Exploring a nanobody interface with a DUF4829 protein

The starting design is a nanobody that sits against strands and a neighbouring loop of a DUF4829 domain-containing protein from Actinomadura. Every structure and binding outcome here is computed, not measured.

Target: MSQAAVQVMWTVDAAIDRGQGDAYRRARPFLTPEYAARSDAQPLGAVPSAWRDHRAYARVRLAPQTPEDGVPPDNARTAHRQWEVTVTPVGRDGWKGPSTRAVAFVTLTRGAGDAWRVSGVTTA

Starting nanobody: QVQLVESGGGLVQAEGSLRLSCLVSGDISSIYFLGWYRQAPGKQREFVARIFDDGGTYYADSVRGRFTISKDNSKKTLYLQMGSLQPEDTAVYYCRLRTVDVYWGQGTQVTVSS

The two are predicted to dock like this:
Amino acid sequence: MSQAAVQVMWTVDAAIDRGQGDAYRRARPFLTPEYAARSDAQPLGAVPSAWRDHRAYARVRLAPQTPEDGVPPDNARTAHRQWEVTVTPVGRDGWKGPSTRAVAFVTLTRGAGDAWRVSGVTTA
Amino acid sequence: QVQLVESGGGLVQAEGSLRLSCLVSGDISSIYFLGWYRQAPGKQREFVARIFDDGGTYYADSVRGRFTISKDNSKKTLYLQMGSLQPEDTAVYYCRLRTVDVYWGQGTQVTVSS
Repeated sequence: MSQAAVQVMWTVDAAIDRGQGDAYRRARPFLTPEYAARSDAQPLGAVPSAWRDHRAYARVRLAPQTPEDGVPPDNARTAHRQWEVTVTPVGRDGWKGPSTRAVAFVTLTRGAGDAWRVSGVTTA
Repeated sequence: QVQLVESGGGLVQAEGSLRLSCLVSGDISSIYFLGWYRQAPGKQREFVARIFDDGGTYYADSVRGRFTISKDNSKKTLYLQMGSLQPEDTAVYYCRLRTVDVYWGQGTQVTVSS
């Protein structure tokens, strides 16, 4: 579940999005209601002008990483996942921008209804 | 190039105190956290403490209440204040930086005599 959420959160398309906030809104079905509300209040990064100039969209690659030592182990209600995120902008005119890398630290929470949802994402 | 240089290790008597430092230099991207790890003879490297960029801290149970992690951003230095030291704290202590990449220092030896 965390992979799909992170994929959607990083998949920005300059032709339809003003910024990463629009990608986050598409990820709402994966999020707890509390996190969805908190993420709506966060400052949003704007799409870079180079992406707009080329009508670029994000090609996102995810690689799982071992969670950091000292992170609590998974239990019945909480899990932790860590993803390396590589984003390559691809222009509709054939342009390719430089790839960027980030690390997503994902917390998942399971409510009484058995659904696991993303309750937090922080990045490096 | 990112470099981490530990200092402050040495020999100390049980119940004593010691302060470790880690100087961070180089071109550093977004920092997630800085931390201390240790490796005792014959054991796997283990987590000791971390400090997040916003100042939050987290400690291994074995050191909670005895060790304090802190940082001084103006000096680009991470600290570990170790109190109430016991022989079981004897180890090489390593500084670790988590960005999109992971960086380690070379380690500093701490030896606690009985």

Numbering runs sequentially along each chain, without an antibody scheme. At the target's loop, Glu68 forms salt bridges with binder Arg96 and Arg98 and touches binder Phe33. Binder Tyr37, Phe47, Arg50 and Tyr58 gather around target Asp69 and Gly70. On the strands, binder Tyr32 rests on target Phe105, binder Val100 lies along target Arg101, Ala102 and Val103, and binder Asp101 pairs with target Arg101. Each round tests swaps in the binder against the current lead, initially this design.

Would p.Val100Pro, in CDR3, be worth keeping? Result: No, predicted binding declines sharply. Valine lies along target residues 101 to 103, whereas the proline variant finds no reliable placement. Proline restricts the backbone, which this version of the binder may tolerate poorly.

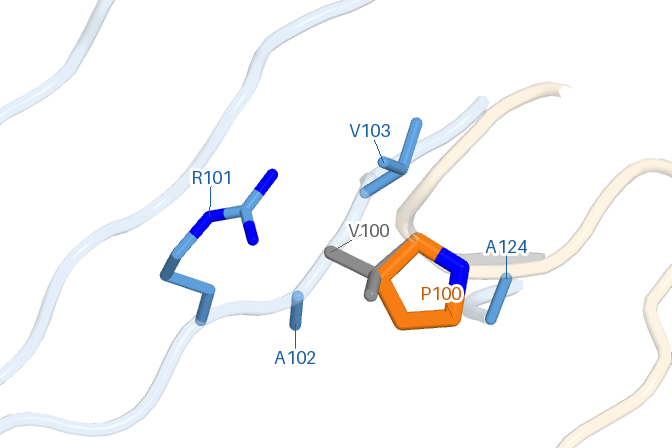
p.Val100Pro overlaid on the earlier pose near target Arg101, Ala102 and Val103, with the old side chain gray, the new one orange and target residues blue. The close-ups each come from a single predicted structure, whose polar contacts are dashed; the description keeps to bonds found in a majority of the models.

Which binds more strongly, p.Arg50Lys+p.Asp101Trp or the current lead? Result: The lead, by a wide predicted margin. In CDR2, Arg50 hydrogen-bonds to the backbone of target Asp69, and lysine has less reach. In CDR3, tryptophan cannot replace the salt bridge to target Arg101. Either change could explain why the variant has no dependable pose.

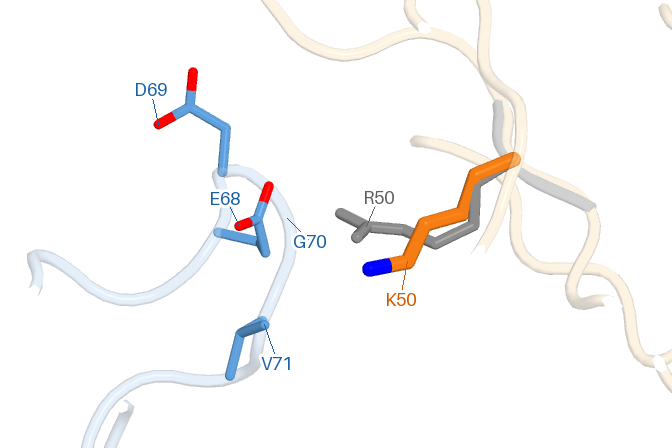
p.Arg50Lys overlaid on the earlier pose beside target Glu68, Asp69 and Gly70.

Does p.Arg98Tyr+p.Asp101Asn gain or lose affinity? Result: It is predicted to lose a great deal. Both CDR3 swaps remove a charge, one facing target Glu68 and the other target Arg101. No clear pose emerges, suggesting that neutral polar groups cannot stand in for both salt bridges.

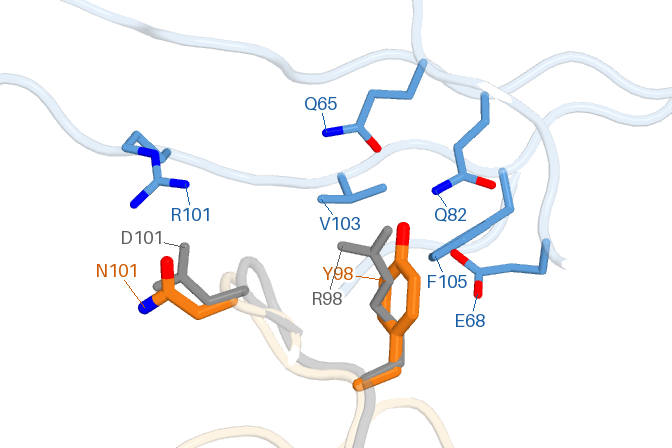
p.Arg98Tyr+p.Asp101Asn overlaid on the earlier pose near target Glu68 and Arg101.

What effect does p.Ile31Arg, in CDR1, have? Result: Favourable, as modelled binding improves. Isoleucine makes no consistent contact, while the longer arginine reaches target Thr123. That new contact may outweigh the loss of binder Tyr32's contact with target Phe105. This variant becomes the lead.

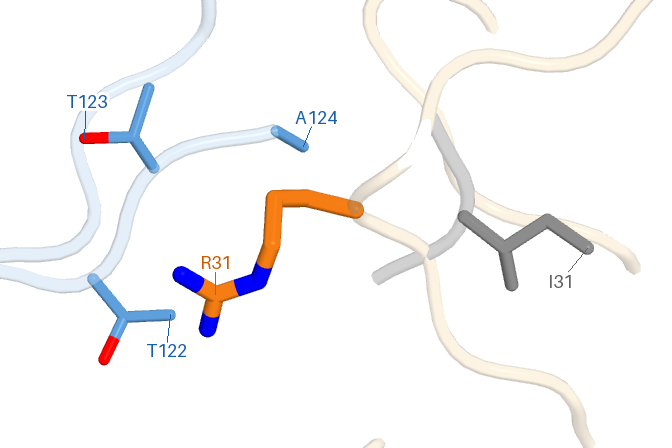
p.Ile31Arg beside target Thr122, Thr123 and Ala124.

Is binding enhanced by p.Arg31Asn+p.Asp53Ser? Result: No, it is predicted to be essentially unaltered. Asparagine trades arginine's packing on target Thr123 for a hydrogen bond to that residue's backbone, perhaps an even exchange. Position 53 in CDR2 makes no lasting contact either way. The lead keeps Arg31 and Asp53.

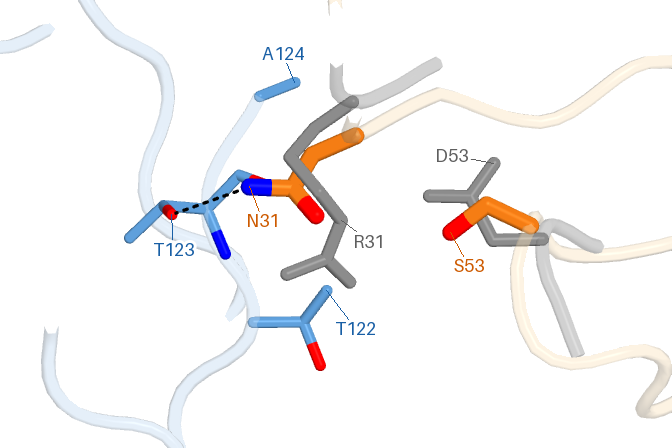
p.Arg31Asn+p.Asp53Ser near target Thr122, Thr123 and Ala124.

Would p.Phe52Tyr, in CDR2, be worth adopting? Result: Not especially, since computed binding barely changes. Neither ring steadily engages the target, so the added hydroxyl appears to have little to do. The lead stays.

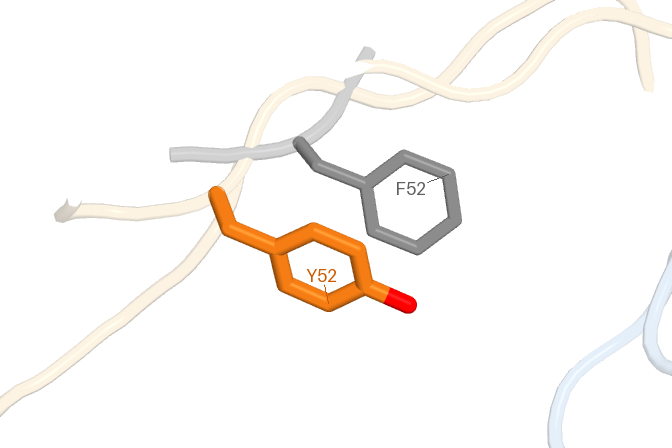
p.Phe52Tyr, with no target residue close enough to draw.

How does p.Phe33Leu+p.Val100Pro rank against the lead? Result: The variant is predicted to bind more strongly. In CDR1, the smaller leucine keeps phenylalanine's contacts with target Glu68 and Phe105. Proline covers target Arg101 and Ala102 but gives up Val103. Binder Arg31 gains a hydrogen bond to target Thr123, while binder Arg98 leaves target Phe105. Proline fared badly in the starting design, so its effect seems to depend on the surrounding sequence. Both swaps are carried forward.

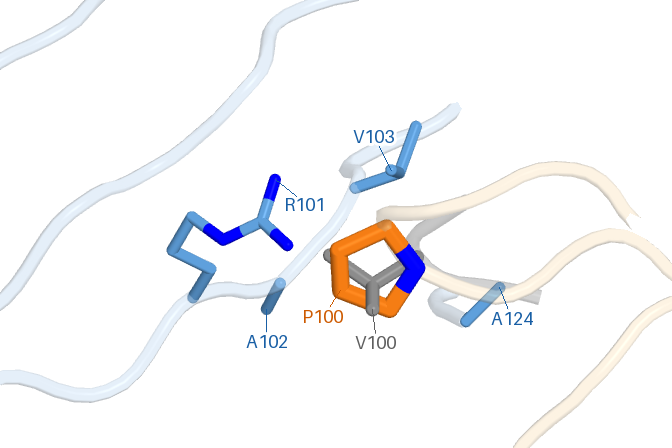
p.Val100Pro beside target Arg101, Ala102 and Val103.

Does p.Pro100Met+p.Asp101Tyr raise or lower affinity? Result: Predicted affinity falls steeply. A long, flexible side chain replaces the compact ring on target Arg101 and Ala102, and the neighbouring salt bridge loses its acid. The variant has no trustworthy pose, and the two effects cannot be separated.

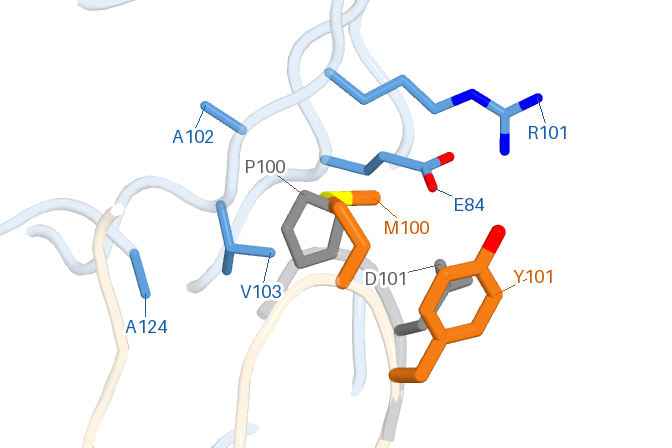
p.Pro100Met+p.Asp101Tyr near target Arg101, Ala102 and Val103.

What is the effect of p.Leu33Phe? Result: Unfavourable, as predicted binding suffers. Phenylalanine touches target Glu68 and Phe105 just as leucine does, but binder Arg31 stops packing on target Thr123. The bulkier ring may shift CDR1. This reversal isolates a benefit from leucine, which stays.

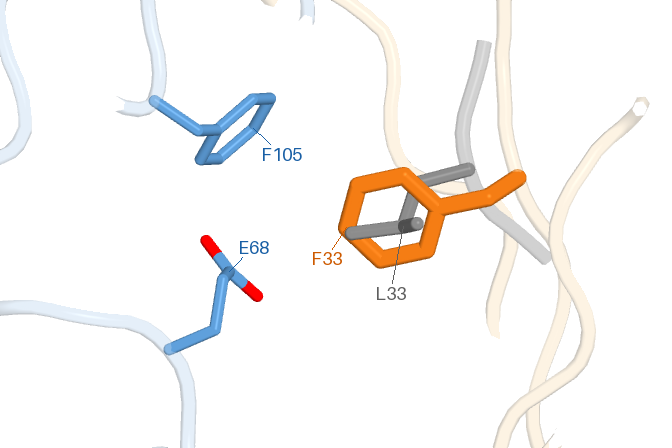
p.Leu33Phe beside target Glu68 and Phe105.

Does p.Tyr58Asp+p.Pro100Ser enhance binding? Result: No, modelled binding is diminished. Tyr58 in CDR2 packs on target Gly70 and hydrogen-bonds to its backbone, while aspartate does neither and puts negative charge near an acidic loop. Ser100 touches target Arg101 and bonds to it through the backbone, but misses Ala102. Binder Arg31 also loses its packing on target Thr123, and binder Tyr37 its hydrogen bond to target Asp69. Either swap may be responsible.

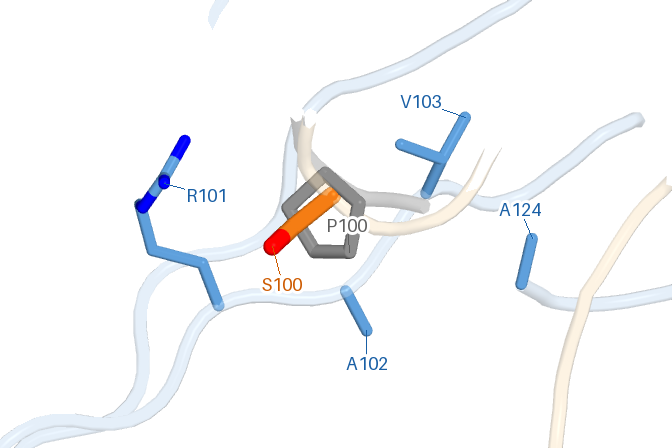
p.Pro100Ser beside target Arg101 and Ala102.

Would p.Leu33Phe+p.Asp101Leu be worth keeping? Result: No, a large decline is predicted. The ring returns beside target Glu68 and Phe105, a hydrophobic group faces target Arg101, and the placement becomes uncertain. Phe33 alone costs less, which points to the missing salt bridge as an added burden.

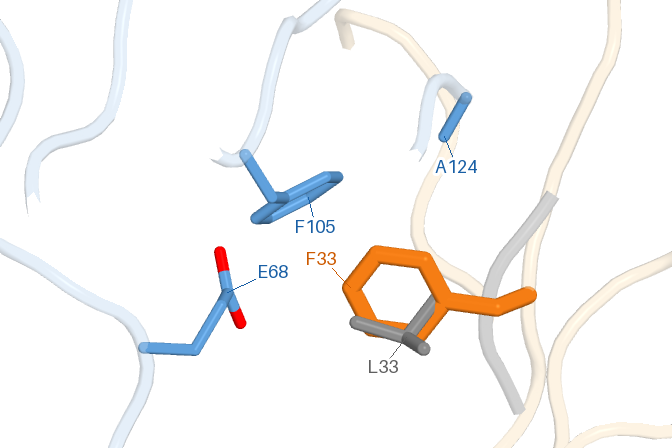
p.Leu33Phe near target Glu68 and Phe105.

Which is stronger, p.Pro100Tyr or the lead? Result: The lead is expected to bind far more strongly. Proline sits on target Arg101 and Ala102, but with tyrosine no convincing pose forms. A large ring may not fit so close to the strand.

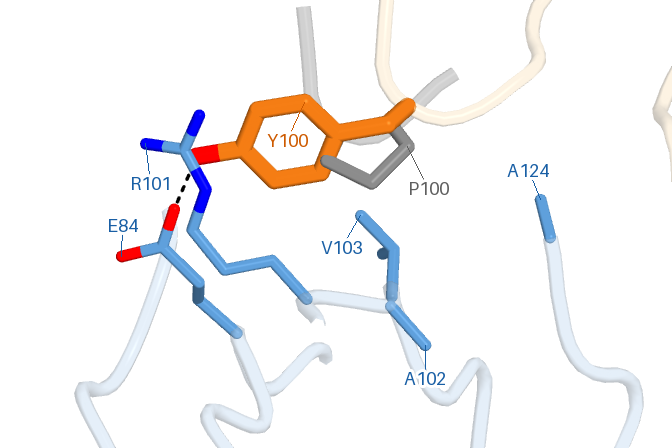
p.Pro100Tyr near target Arg101, Ala102 and Val103.

Does p.Arg31Val+p.Pro100Met gain or lose affinity? Result: It loses heavily in the prediction. Valine is short and cannot reproduce arginine's side-chain hydrogen bonding or its reach across target Thr123 and Ala124. Methionine may crowd target Arg101 and Ala102. With no settled pose, neither can be singled out.

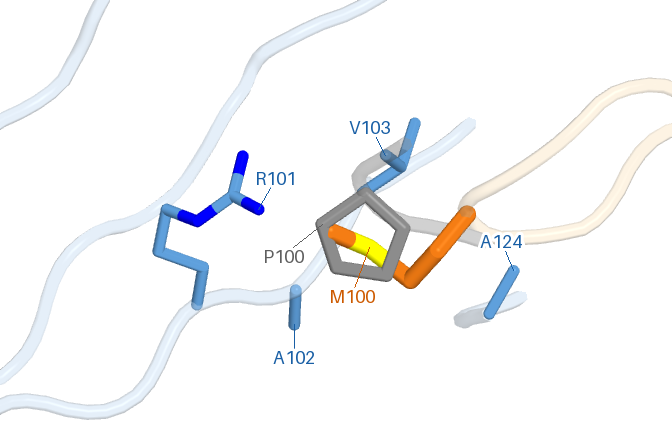
p.Pro100Met near target Arg101, Ala102 and Val103.

What does p.Phe52Tyr do in the current lead? Result: It is favourable, improving predicted binding. Phenylalanine only grazes target Thr122, whereas tyrosine packs on target Phe105. Binder Arg50 gains contact with target Glu68, and binder Asp54 with target Thr122. This swap was neutral earlier, so Leu33 and Pro100 may have let CDR2 settle closer. The variant becomes the lead.

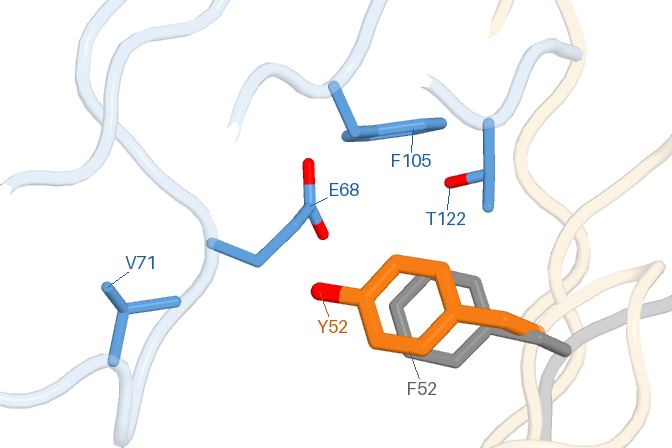
p.Phe52Tyr among target Glu68, Val71, Phe105 and Thr122.

Is binding enhanced by p.Asp101Phe? Result: No, it is predicted to be greatly diminished. The salt bridge to target Arg101 gives way to a glancing touch, and binder Pro100 loses its backbone hydrogen bond to that arginine. This lone swap suggests that the acid holds this stretch of CDR3 against the strand.

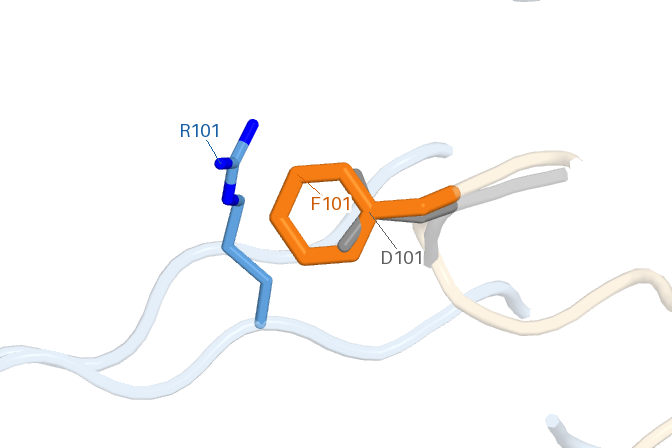
p.Asp101Phe beside target Arg101.

Would p.Arg98Thr be worth adopting? Result: No, computed binding drops sharply. Short, neutral threonine cannot form arginine's salt bridge with target Glu68, and the pose is no longer well defined. Binder Arg96 apparently cannot compensate.

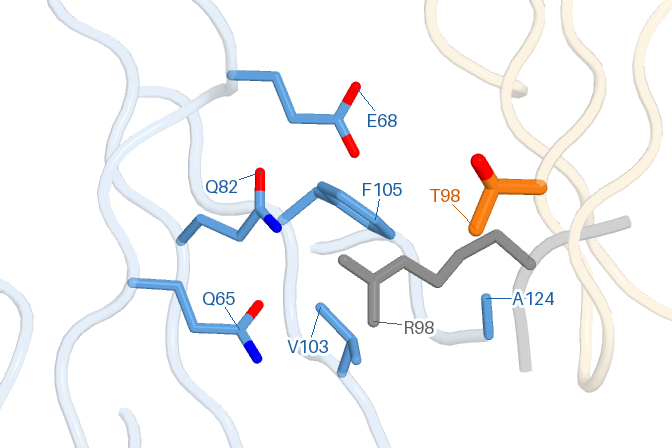
p.Arg98Thr near target Gln65, Glu68 and Phe105.

How does p.Leu33Lys+p.Pro100Ser rank against the lead? Result: The lead is far stronger in the prediction. Lysine might pair with target Glu68, but it brings charge to where leucine packs on target Phe105. Serine removes the ring lying on target Arg101 and Ala102. No reliable pose results. Ser100 kept one in an earlier pairing, which casts suspicion on lysine without isolating it.

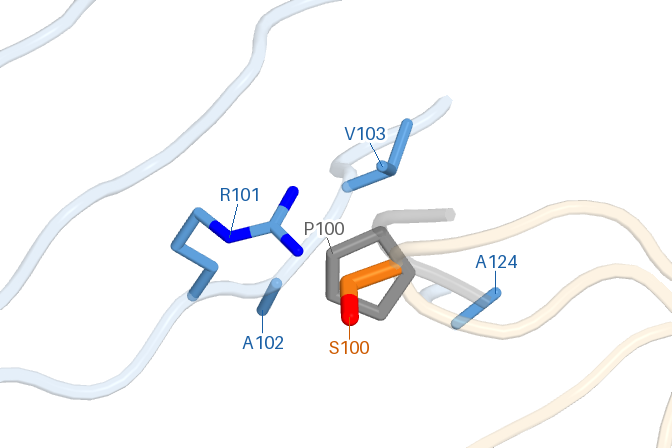
p.Pro100Ser near target Arg101, Ala102 and Val103.

The best design overall carries p.Ile31Arg+p.Phe33Leu+p.Phe52Tyr+p.Val100Pro. It is predicted to bind far better than the start, with moderate confidence in its interface.

Final nanobody: QVQLVESGGGLVQAEGSLRLSCLVSGDISSRYLLGWYRQAPGKQREFVARIYDDGGTYYADSVRGRFTISKDNSKKTLYLQMGSLQPEDTAVYYCRLRTPDVYWGQGTQVTVSS

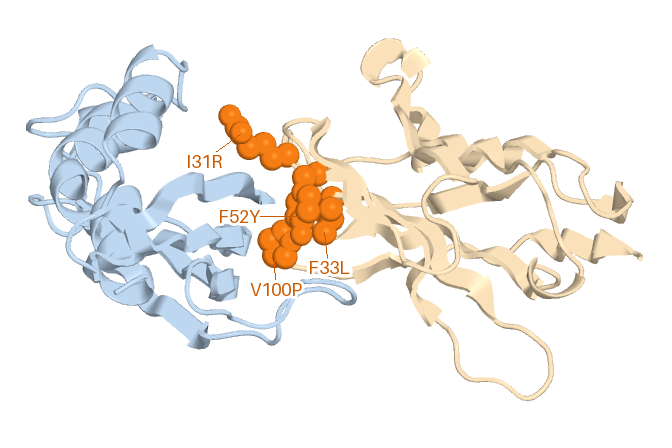
The final complex, with the target pale blue, the binder pale orange and side chains that differ from the start as orange spheres.

The predictions favor a binder that matches two target charges: arginines at 96 and 98 for Glu68, and aspartate at 101 for Arg101. Every variant that neutralises binder position 98 or 101 fares much worse, though Arg96 is untested. Binder Tyr37, Phe47 and Arg50 hold the target's Asp69 and Gly70 loop, but none is tested alone.

Around those anchors, the predictions favor leucine at 33 and, in that setting, tyrosine at 52, both against target Phe105. Position 31 suits a polar side chain that reaches target Thr123, and position 100 a compact one, with proline succeeding only alongside other swaps. They argue against bulk at 100, a return to phenylalanine at 33 and, less certainly, lysine at 33 or aspartate at 58.